Q: What surface of the target does this binder cover?

A: It covers a largely helical surface of a bacterial chemotaxis protein, where hydrophobic side chains lie among polar and charged ones. Nothing here comes from an assay: every structure and every effect on binding is a model's prediction.

Q: The target sequence is: MKEFIEYLTRQIDAGRDDIMALEKDGRQDDADFAKVRTNIYEVCRTVTNALKDRPNAGAGAVKAQLERFRTAWQAALDKAREHGDARNIVVEETKLAALADVAAHFPEADR

The starting binder, a nanobody, is: QVQLVESGGGLVQAGGSLRLSCAASGADFEFMSMTWFRQAPGKEREFVAAVSPSGDSTTYLPSVKGRFTISRDNAKNTVYLQMSSLKPEDTAVYYCGGRYGFISISRRLIDYWGQGTQVTVSS

Modelled complex:
Amino acid sequence: MKEFIEYLTRQIDAGRDDIMALEKDGRQDDADFAKVRTNIYEVCRTVTNALKDRPNAGAGAVKAQLERFRTAWQAALDKAREHGDARNIVVEETKLAALADVAAHFPEADR
Amino acid sequence: QVQLVESGGGLVQAGGSLRLSCAASGADFEFMSMTWFRQAPGKEREFVAAVSPSGDSTTYLPSVKGRFTISRDNAKNTVYLQMSSLKPEDTAVYYCGGRYGFISISRRLIDYWGQGTQVTVSS
């Protein structure tokens, strides 16, 4: 779990640097999507820190919450596609891509 | 899906007080930051106050700081805006906004919106 939290922290720090560089370069749309991506790492770290202190629900509770996010954001993406909402399609795709990366680094079992 | 419903708006005299509520359903509310925005006629929707998922962090529009207090009750899935010392310029439709993750004062980063509740402050 500590290695997972460190990974999330590195992604947050890298994302903040990316945002600053993009804004300085005048690439505001790219910066906005980087903010969306970075927030997913921040929310996942918040969830992990909130739930890891629960004795019998630590990693399992985190995984269940990440799956609830995935389900909710997939539904939002489906709705955005149904309505042809180009901006929200990109927003939800960005959230889901970041969440997939988070899930790929999630520890298989707490050792 | 997440649904947000505001209540508690109304007509109040200048100097008066009002408490707005925003009830959330269909969400893991404890992981959402909650934000109040307002929109006066002919103006863009503006940030008023926000609270972090835990309630530990709050941010306010400078002109309402000290007069308004945002709070949340995660057991009731509800966020509140206690408004005191109300002025006619506070007249607006007040919207509750929510997003998973940390506070953002940008309306473009809000994931879910309520329908709004009217606050009218008479002089």
């Amino acid at each position: 779990m500590k290695e997972f939290i460190e990974y999330l922290t590195r992604q947050i720090d890298a994302g903040r640097d990316d945002i600053m560089a993009l804004e300085k370069d005048g690439r505001q749309d790219d910066a906005d999507f980087a903010k969306v991506r970075t927030n997913i790492y921040e929310v996942c770290r918040t969830v992990t820190n909130a739930l890891k202190d629960r004795p019998n629900a630590g990693a399992g509770a985190v995984k269940a919450q990440l799956e609830r996010f995935r389900t909710a954001w997939q539904a939002a993406l489906d709705k955005a596609r149904e309505h042809g909402d180009a901006r929200n399609i990109v927003v939800e795709e960005t959230k889901l891509a970041a969440l997939a990366d988070v899930a790929a680094h999630f520890p298989e079992a707490d050792r | 899906q997440v649904q947000l419903v505001e209540s508690g708006g109304g007509l109040v005299q200048a100097g008066g007080s009002l408490r707005l509520s925003c009830a959330a359903s269909g969400a893991d509310f404890e992981f959402m930051s909650m934000t109040w925005f307002r929109q006066a006629p002919g103006k863009e929707r503006e940030f008023v106050a926000a609270v972090s998922p835990s309630g530990d962090s709050t941010t306010y529009l400078p002109s309402v700081k000290g007069r308004f207090t945002i709070s949340r009750d995660n057991a009731k899935n509800t966020v509140y805006l206690q408004m005191s010392s109300l002025k006619p310029e506070d007249t607006a439709v007040y919207y509750c906004g929510g997003r998973y993750g940390f506070i953002s004062i940008s309306r473009r980063l809000i994931d879910y919106w309520g329908q709004g509740t009217q606050v009218t402050v008479s002089s």

With residues numbered sequentially along each chain, not by an antibody scheme, where do the two meet?

A: In the binder's CDR1 loop, Asp28, Glu30 and Phe31 meet a patch formed by target Val47, Arg54, Gln65 and Arg68. In CDR3, Tyr100 and Phe102 provide packing, while Arg108 and Asp111 form salt bridges.

Q: Suppose the first candidate mutates the binder's phenylalanine 31 to methionine. What happens to binding?

A: Predicted binding decreases. Phe31 rests against target Val47 and Gln65, whereas the methionine candidate has no reliable bound position. A flexible chain may be a poor substitute for a flat, rigid ring.

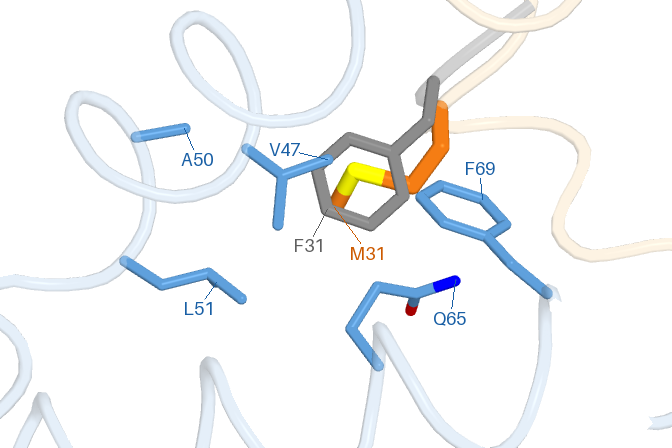
Phenylalanine 31 to methionine is shown near target Val47 and Gln65, with the old side chain gray, the new one orange and target residues blue. Each close-up shows one of several predicted models, with close polar atoms joined by dashes; a bond that most other predictions lack is treated as absent in the text.

Q: Does leucine 109 to isoleucine, in CDR3, weaken or strengthen the binder's grip?

A: It is predicted to weaken it. Leu109 only grazes target Val36, yet with isoleucine the binder cannot be placed confidently. So slight a contact does not explain the loss.

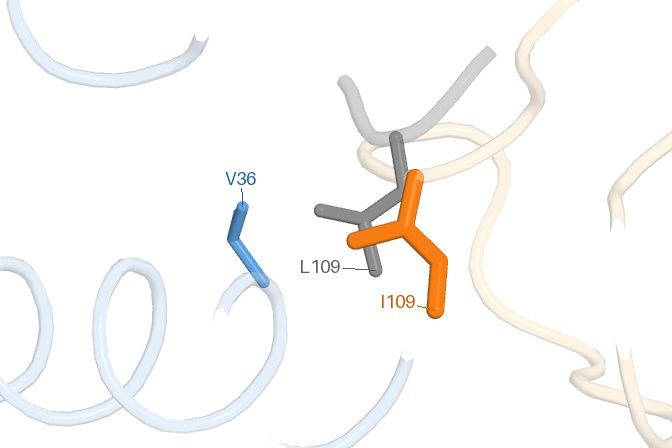
Leucine 109 to isoleucine is shown beside target Val36.

Q: What does tyrosine 100 to isoleucine do to binding?

A: It weakens predicted binding. Tyr100 lies against target Phe69 and Trp73 and makes a backbone hydrogen bond to target Asn39. The candidate's placement is uncertain, perhaps because a short, branched side chain cannot reach those aromatic rings.

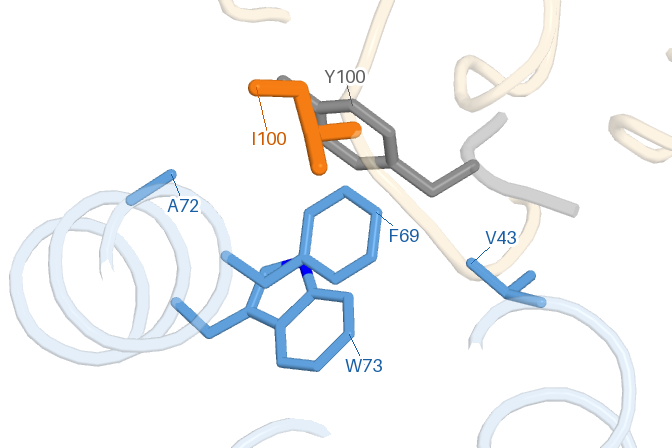
Tyrosine 100 to isoleucine appears with target Val43, Phe69, Ala72 and Trp73.

Q: What happens if we introduce aspartate 111 to tryptophan?

A: Binding is expected to decrease. Asp111 forms a salt bridge with target Lys95, though it also sits near the like-charged target Glu92. Tryptophan removes the charge and leaves no convincing pose, suggesting that the attraction matters more than the repulsion.

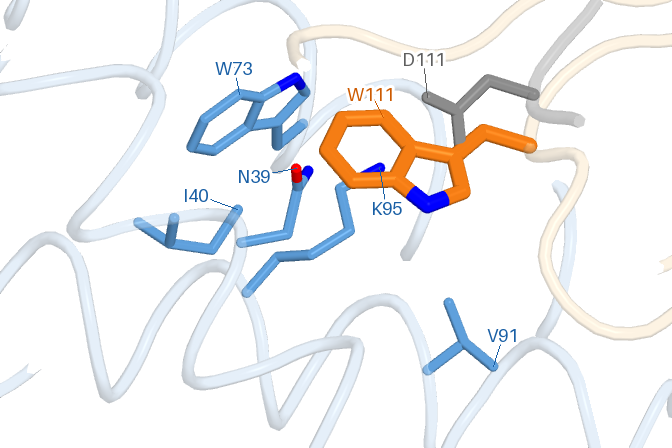
Aspartate 111 to tryptophan is drawn with target Ile40, Trp73 and Lys95.

Q: Does aspartate 28 to tyrosine loosen or tighten the grip?

A: It loosens the modelled grip. Asp28 hydrogen-bonds to target Gln65 and pairs with the positive charge of target Arg68. Tyrosine cannot make that salt bridge, which this design may rely on, and no dependable complex emerges.

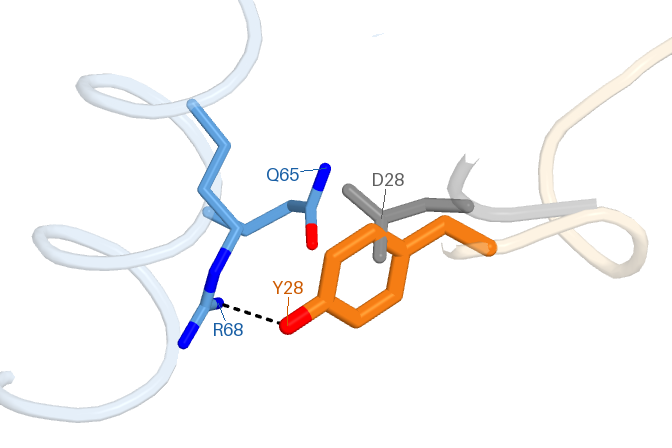
Aspartate 28 to tyrosine is shown with target Gln65 and Arg68.

Q: What does phenylalanine 31 to isoleucine do?

A: It weakens computed binding, and the pose becomes uncertain. Isoleucine is hydrophobic too, but it branches near the backbone and probably cannot reproduce the ring's fit against target Val47 and Gln65.

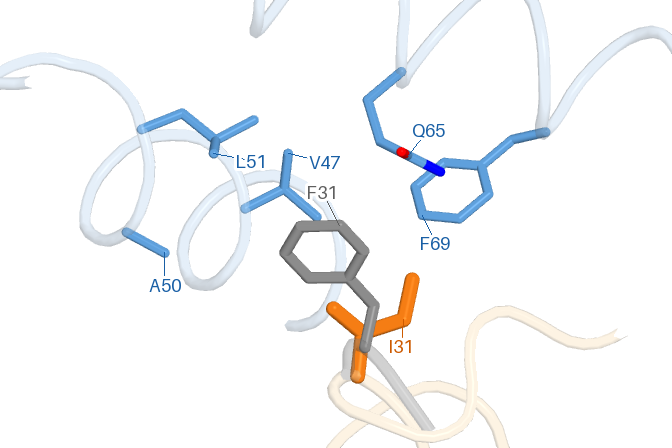
Phenylalanine 31 to isoleucine appears among target Val47, Ala50, Leu51 and Gln65.

Q: And what happens with phenylalanine 31 to lysine?

A: Predicted binding decreases. There is no trustworthy pose to inspect, but lysine would bring a charge to where the ring meets target Val47, and burying an unpaired charge is generally costly.

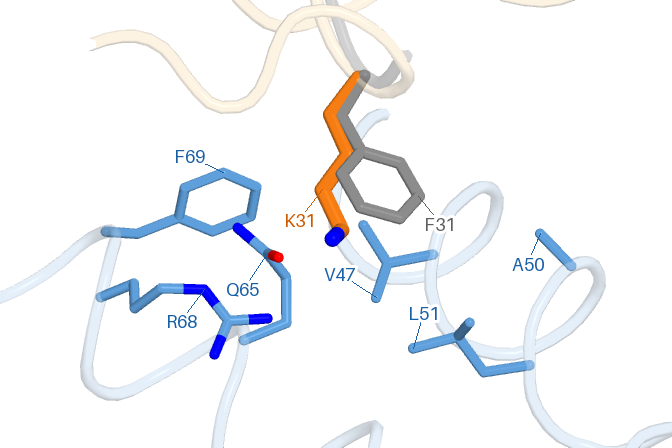
Phenylalanine 31 to lysine is laid onto the earlier design's pose, near target Val47, Gln65 and Arg68.

Q: Is the grip weaker or stronger after phenylalanine 31 to leucine?

A: It is predicted to be weaker, with no settled binding position. Leucine is a fairly conservative replacement, but it presumably offers target Val47 and Gln65 less surface than the ring does.

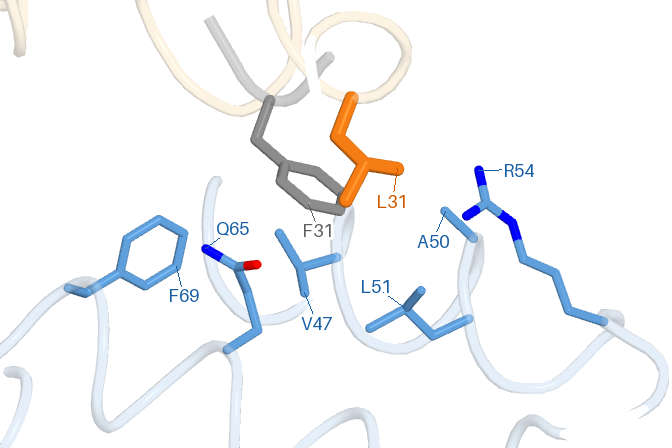
Phenylalanine 31 to leucine is drawn with target Val47, Leu51, Arg54 and Gln65.

Q: What does phenylalanine 31 to threonine do to binding?

A: It weakens modelled binding and leaves the placement in doubt. Small, polar threonine seems ill-suited to replace the ring's packing against target Val47 and Gln65. The starting sequence remains the best design so far.

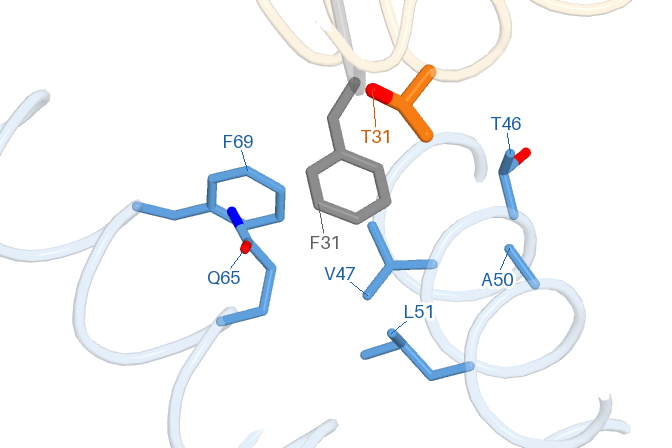
Phenylalanine 31 to threonine is shown near target Thr46, Val47 and Gln65.

Q: Suppose we introduce phenylalanine 102 to arginine, in CDR3. What happens?

A: Predicted binding increases greatly, making this the best design so far. Phe102 leans on target Glu42; arginine keeps that contact and adds a salt bridge to it, despite lying near the like-charged target Arg16. An acidic neighbour plausibly suits arginine better than a nonpolar ring. Elsewhere, binder Arg99 and Leu109 gain packing against target Asn39 and Lys35 respectively, while binder Tyr100 loses its contact with target Trp73.

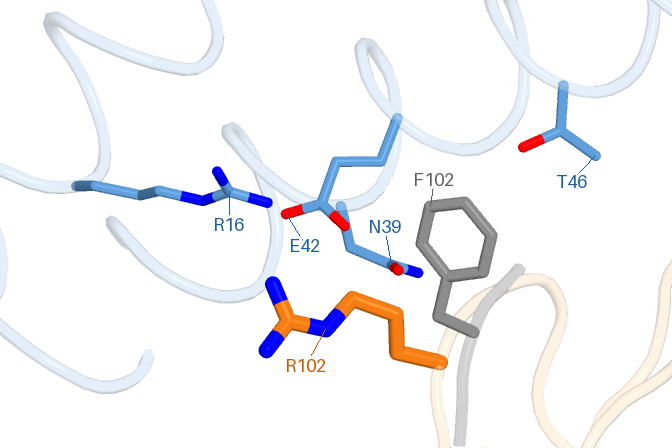
Phenylalanine 102 to arginine appears with target Arg16, Asn39, Glu42 and Thr46.

Q: With Arg102 carried forward, does leucine 109 to phenylalanine weaken or strengthen the grip?

A: Neither: the predicted grip is essentially unchanged, so leucine stays. Leu109 touches target Lys35, and the ring reaches target Asp32 and Val36 as well. Binder Arg99 gains a hydrogen bond to target Asn39, but binder Arg108 loses a salt bridge with target Asp29, so the changes may cancel.

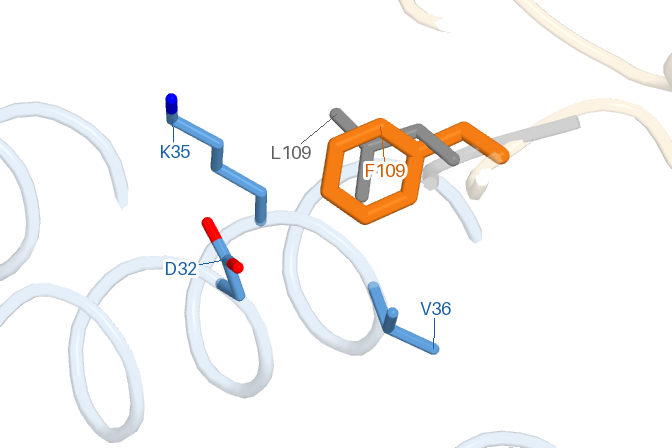
Leucine 109 to phenylalanine is drawn beside target Asp32, Lys35 and Val36.

Q: What does aspartate 111 to tryptophan do in the Arg102 design?

A: It weakens predicted binding severely. Tryptophan settles against target Ile40, Trp73 and Lys95, and binder Arg99 gains a hydrogen bond to target Asn39, but the salt bridge to Lys95 disappears. The added packing apparently cannot replace that charge pair.

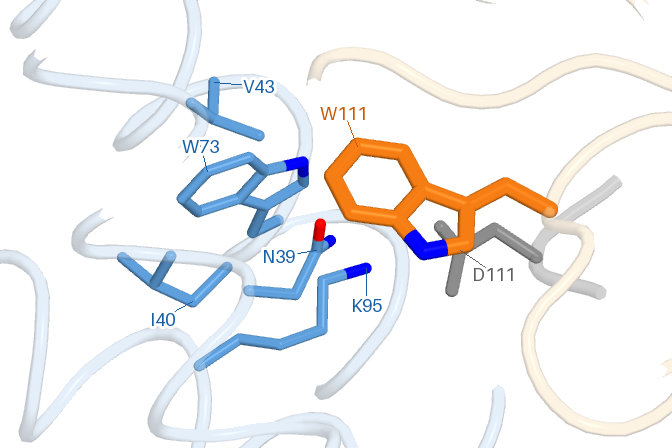
Aspartate 111 to tryptophan is shown among target Ile40, Val43, Trp73 and Lys95.

Q: What happens to binding with aspartate 111 to glutamate?

A: Computed binding increases, and this candidate becomes the best design so far. Glutamate keeps the salt bridge with target Lys95 and also packs against it, probably thanks to its extra methylene group. Other contacts shift and may contribute: binder Asp28 and Phe31 gain packing with target Phe69, and Phe31 trades target Ala50 for Gln65. Binder Tyr100 loses contact with target Val43, and binder Arg108 its salt bridge with target Asp29.

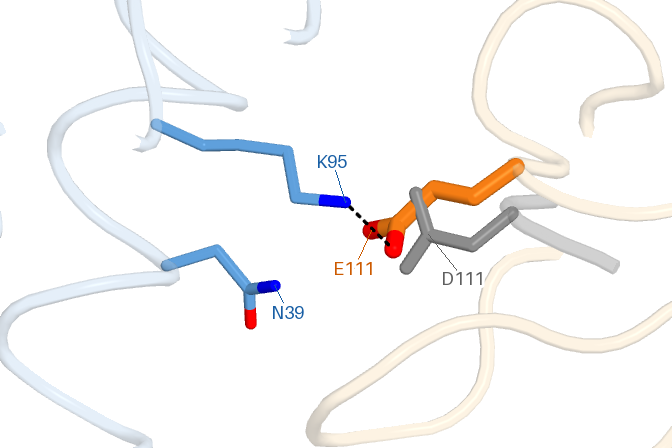
Aspartate 111 to glutamate appears with target Asn39 and Lys95.

Q: Keeping Glu111, does arginine 102 to valine weaken or strengthen the grip?

A: It strengthens the predicted grip, so valine replaces arginine in the best design so far. The salt bridge with target Glu42 goes, but so does the like charge near target Arg16. Val102 sits against Glu42 and makes a backbone hydrogen bond to target Asn39. Arginine's earlier advantage may therefore owe more to removing the ring than to adding a charge.

Elsewhere, binder Glu30 regains its salt bridge with target Arg54. Binder Asp28 and Phe31 leave target Phe69 and gain packing with target Gln65 and Ala50 respectively, while binder Arg108 loses a backbone hydrogen bond to target Arg87.

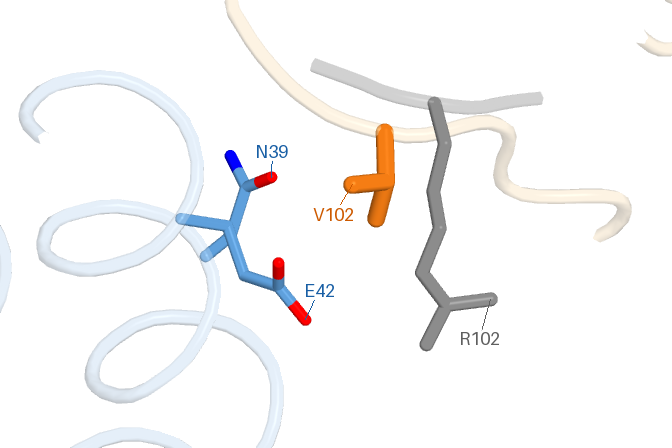
Arginine 102 to valine is drawn with target Asn39 and Glu42.

Q: With Val102 and Glu111 in place, what does serine 52 to aspartate do?

A: Nothing notable; predicted binding holds steady, and serine stays. Neither residue makes a lasting contact with the target from this CDR2 position, which is the likely reason.

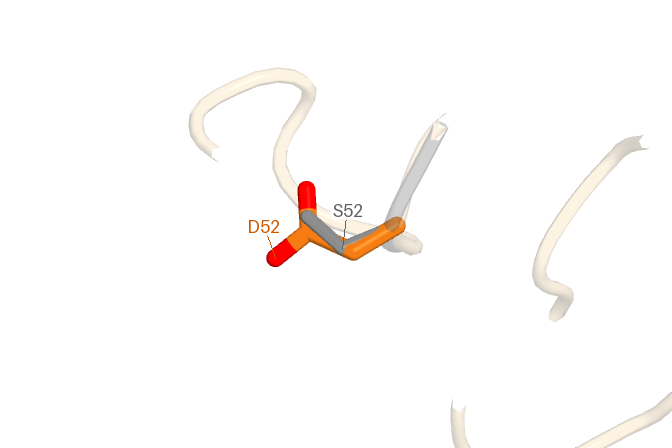
Serine 52 to aspartate is shown with no target residue close enough to draw.

Q: Suppose we introduce phenylalanine 31 to glycine. What happens to binding?

A: It is predicted to decrease sharply. In the best design so far, Phe31 nestles among target Val47, Ala50, Leu51 and Gln65. With glycine, no credible pose remains, probably because that mostly hydrophobic patch is left uncovered and the loop becomes more flexible.

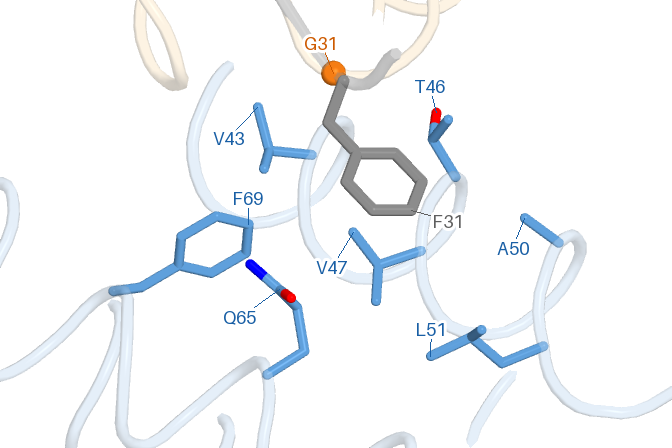
Phenylalanine 31 to glycine appears among target Val47, Ala50, Leu51 and Gln65.

Q: Does aspartate 28 to tyrosine weaken or strengthen the grip of the present design?

A: Neither: the modelled grip is about the same, and aspartate stays. Tyrosine exchanges the hydrogen bond to target Gln65 and the salt bridge with target Arg68 for packing across Gln65, Arg68 and Phe69. Binder Phe31 shifts from target Ala50 to Phe69, and binder Tyr100 and Glu111 lose contacts with target Trp73. Since this mutation sets back the starting design, the improved CDR3 may make the salt bridge more dispensable.

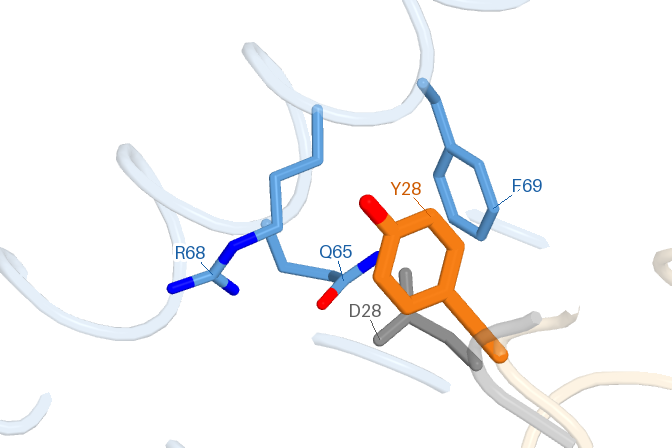
Aspartate 28 to tyrosine is drawn with target Gln65, Arg68 and Phe69.

Q: What does glutamate 111 to isoleucine do to binding?

A: It weakens predicted binding greatly. In the best design so far, Glu111 hydrogen-bonds to target Trp73, besides its packing and salt bridge with target Lys95. The candidate adopts a different pose, with Ile111 against target Lys35, Val36 and Asn39. This suggests that the acidic group helps to position the whole binder.

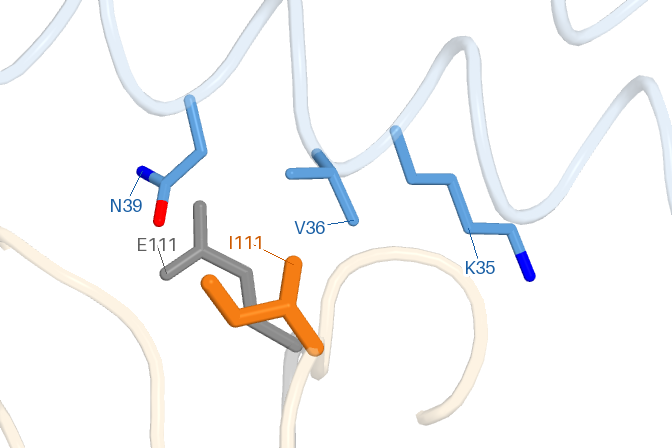
Glutamate 111 to isoleucine is shown near target Lys35, Val36 and Asn39, with the old binder laid onto the new pose.

Q: Which design is best overall?

A: The one carrying phenylalanine 102 to valine and aspartate 111 to glutamate. It is predicted to bind far better than the start, with a confidently modelled interface.

Its sequence is: QVQLVESGGGLVQAGGSLRLSCAASGADFEFMSMTWFRQAPGKEREFVAAVSPSGDSTTYLPSVKGRFTISRDNAKNTVYLQMSSLKPEDTAVYYCGGRYGVISISRRLIEYWGQGTQVTVSS

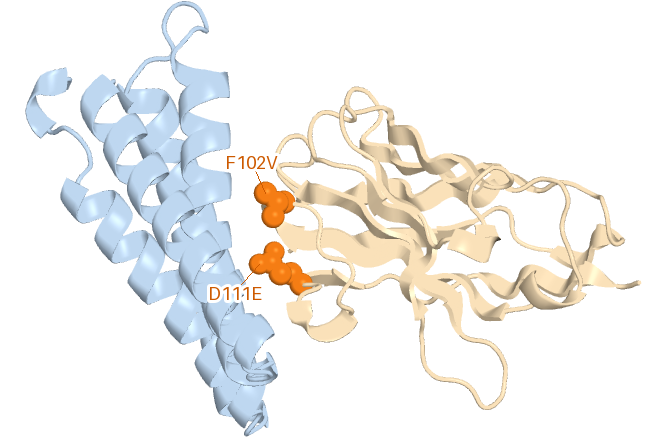
The whole final complex is shown with the target pale blue, the binder pale orange and the side chains that differ from the start as orange spheres.

Q: So what does this target want from a binder?

A: The predictions favor aromatic rings at two binder positions: Phe31 against target Val47, Ala50, Leu51 and Gln65, and Tyr100 against target Phe69 and Trp73, although only one replacement tests the latter. At binder position 111 they favor an acid facing target Lys95, with glutamate ahead of aspartate. At position 102, beside target Asn39 and Glu42, compact valine does best, followed by arginine and then phenylalanine.

Around these, binder Asp28, Glu30 and Arg108 pair with target Arg68, Arg54 and Asp32 respectively, and binder Arg99 hydrogen-bonds to target Asn39. Improved designs tolerate tyrosine at 28 or phenylalanine at 109, without predicted gain. The predictions argue against removing the rings at 31 and 100, against isoleucine at 109, at least in the starting design, and against trading the charge at 111 for hydrophobic bulk, even when that adds contacts.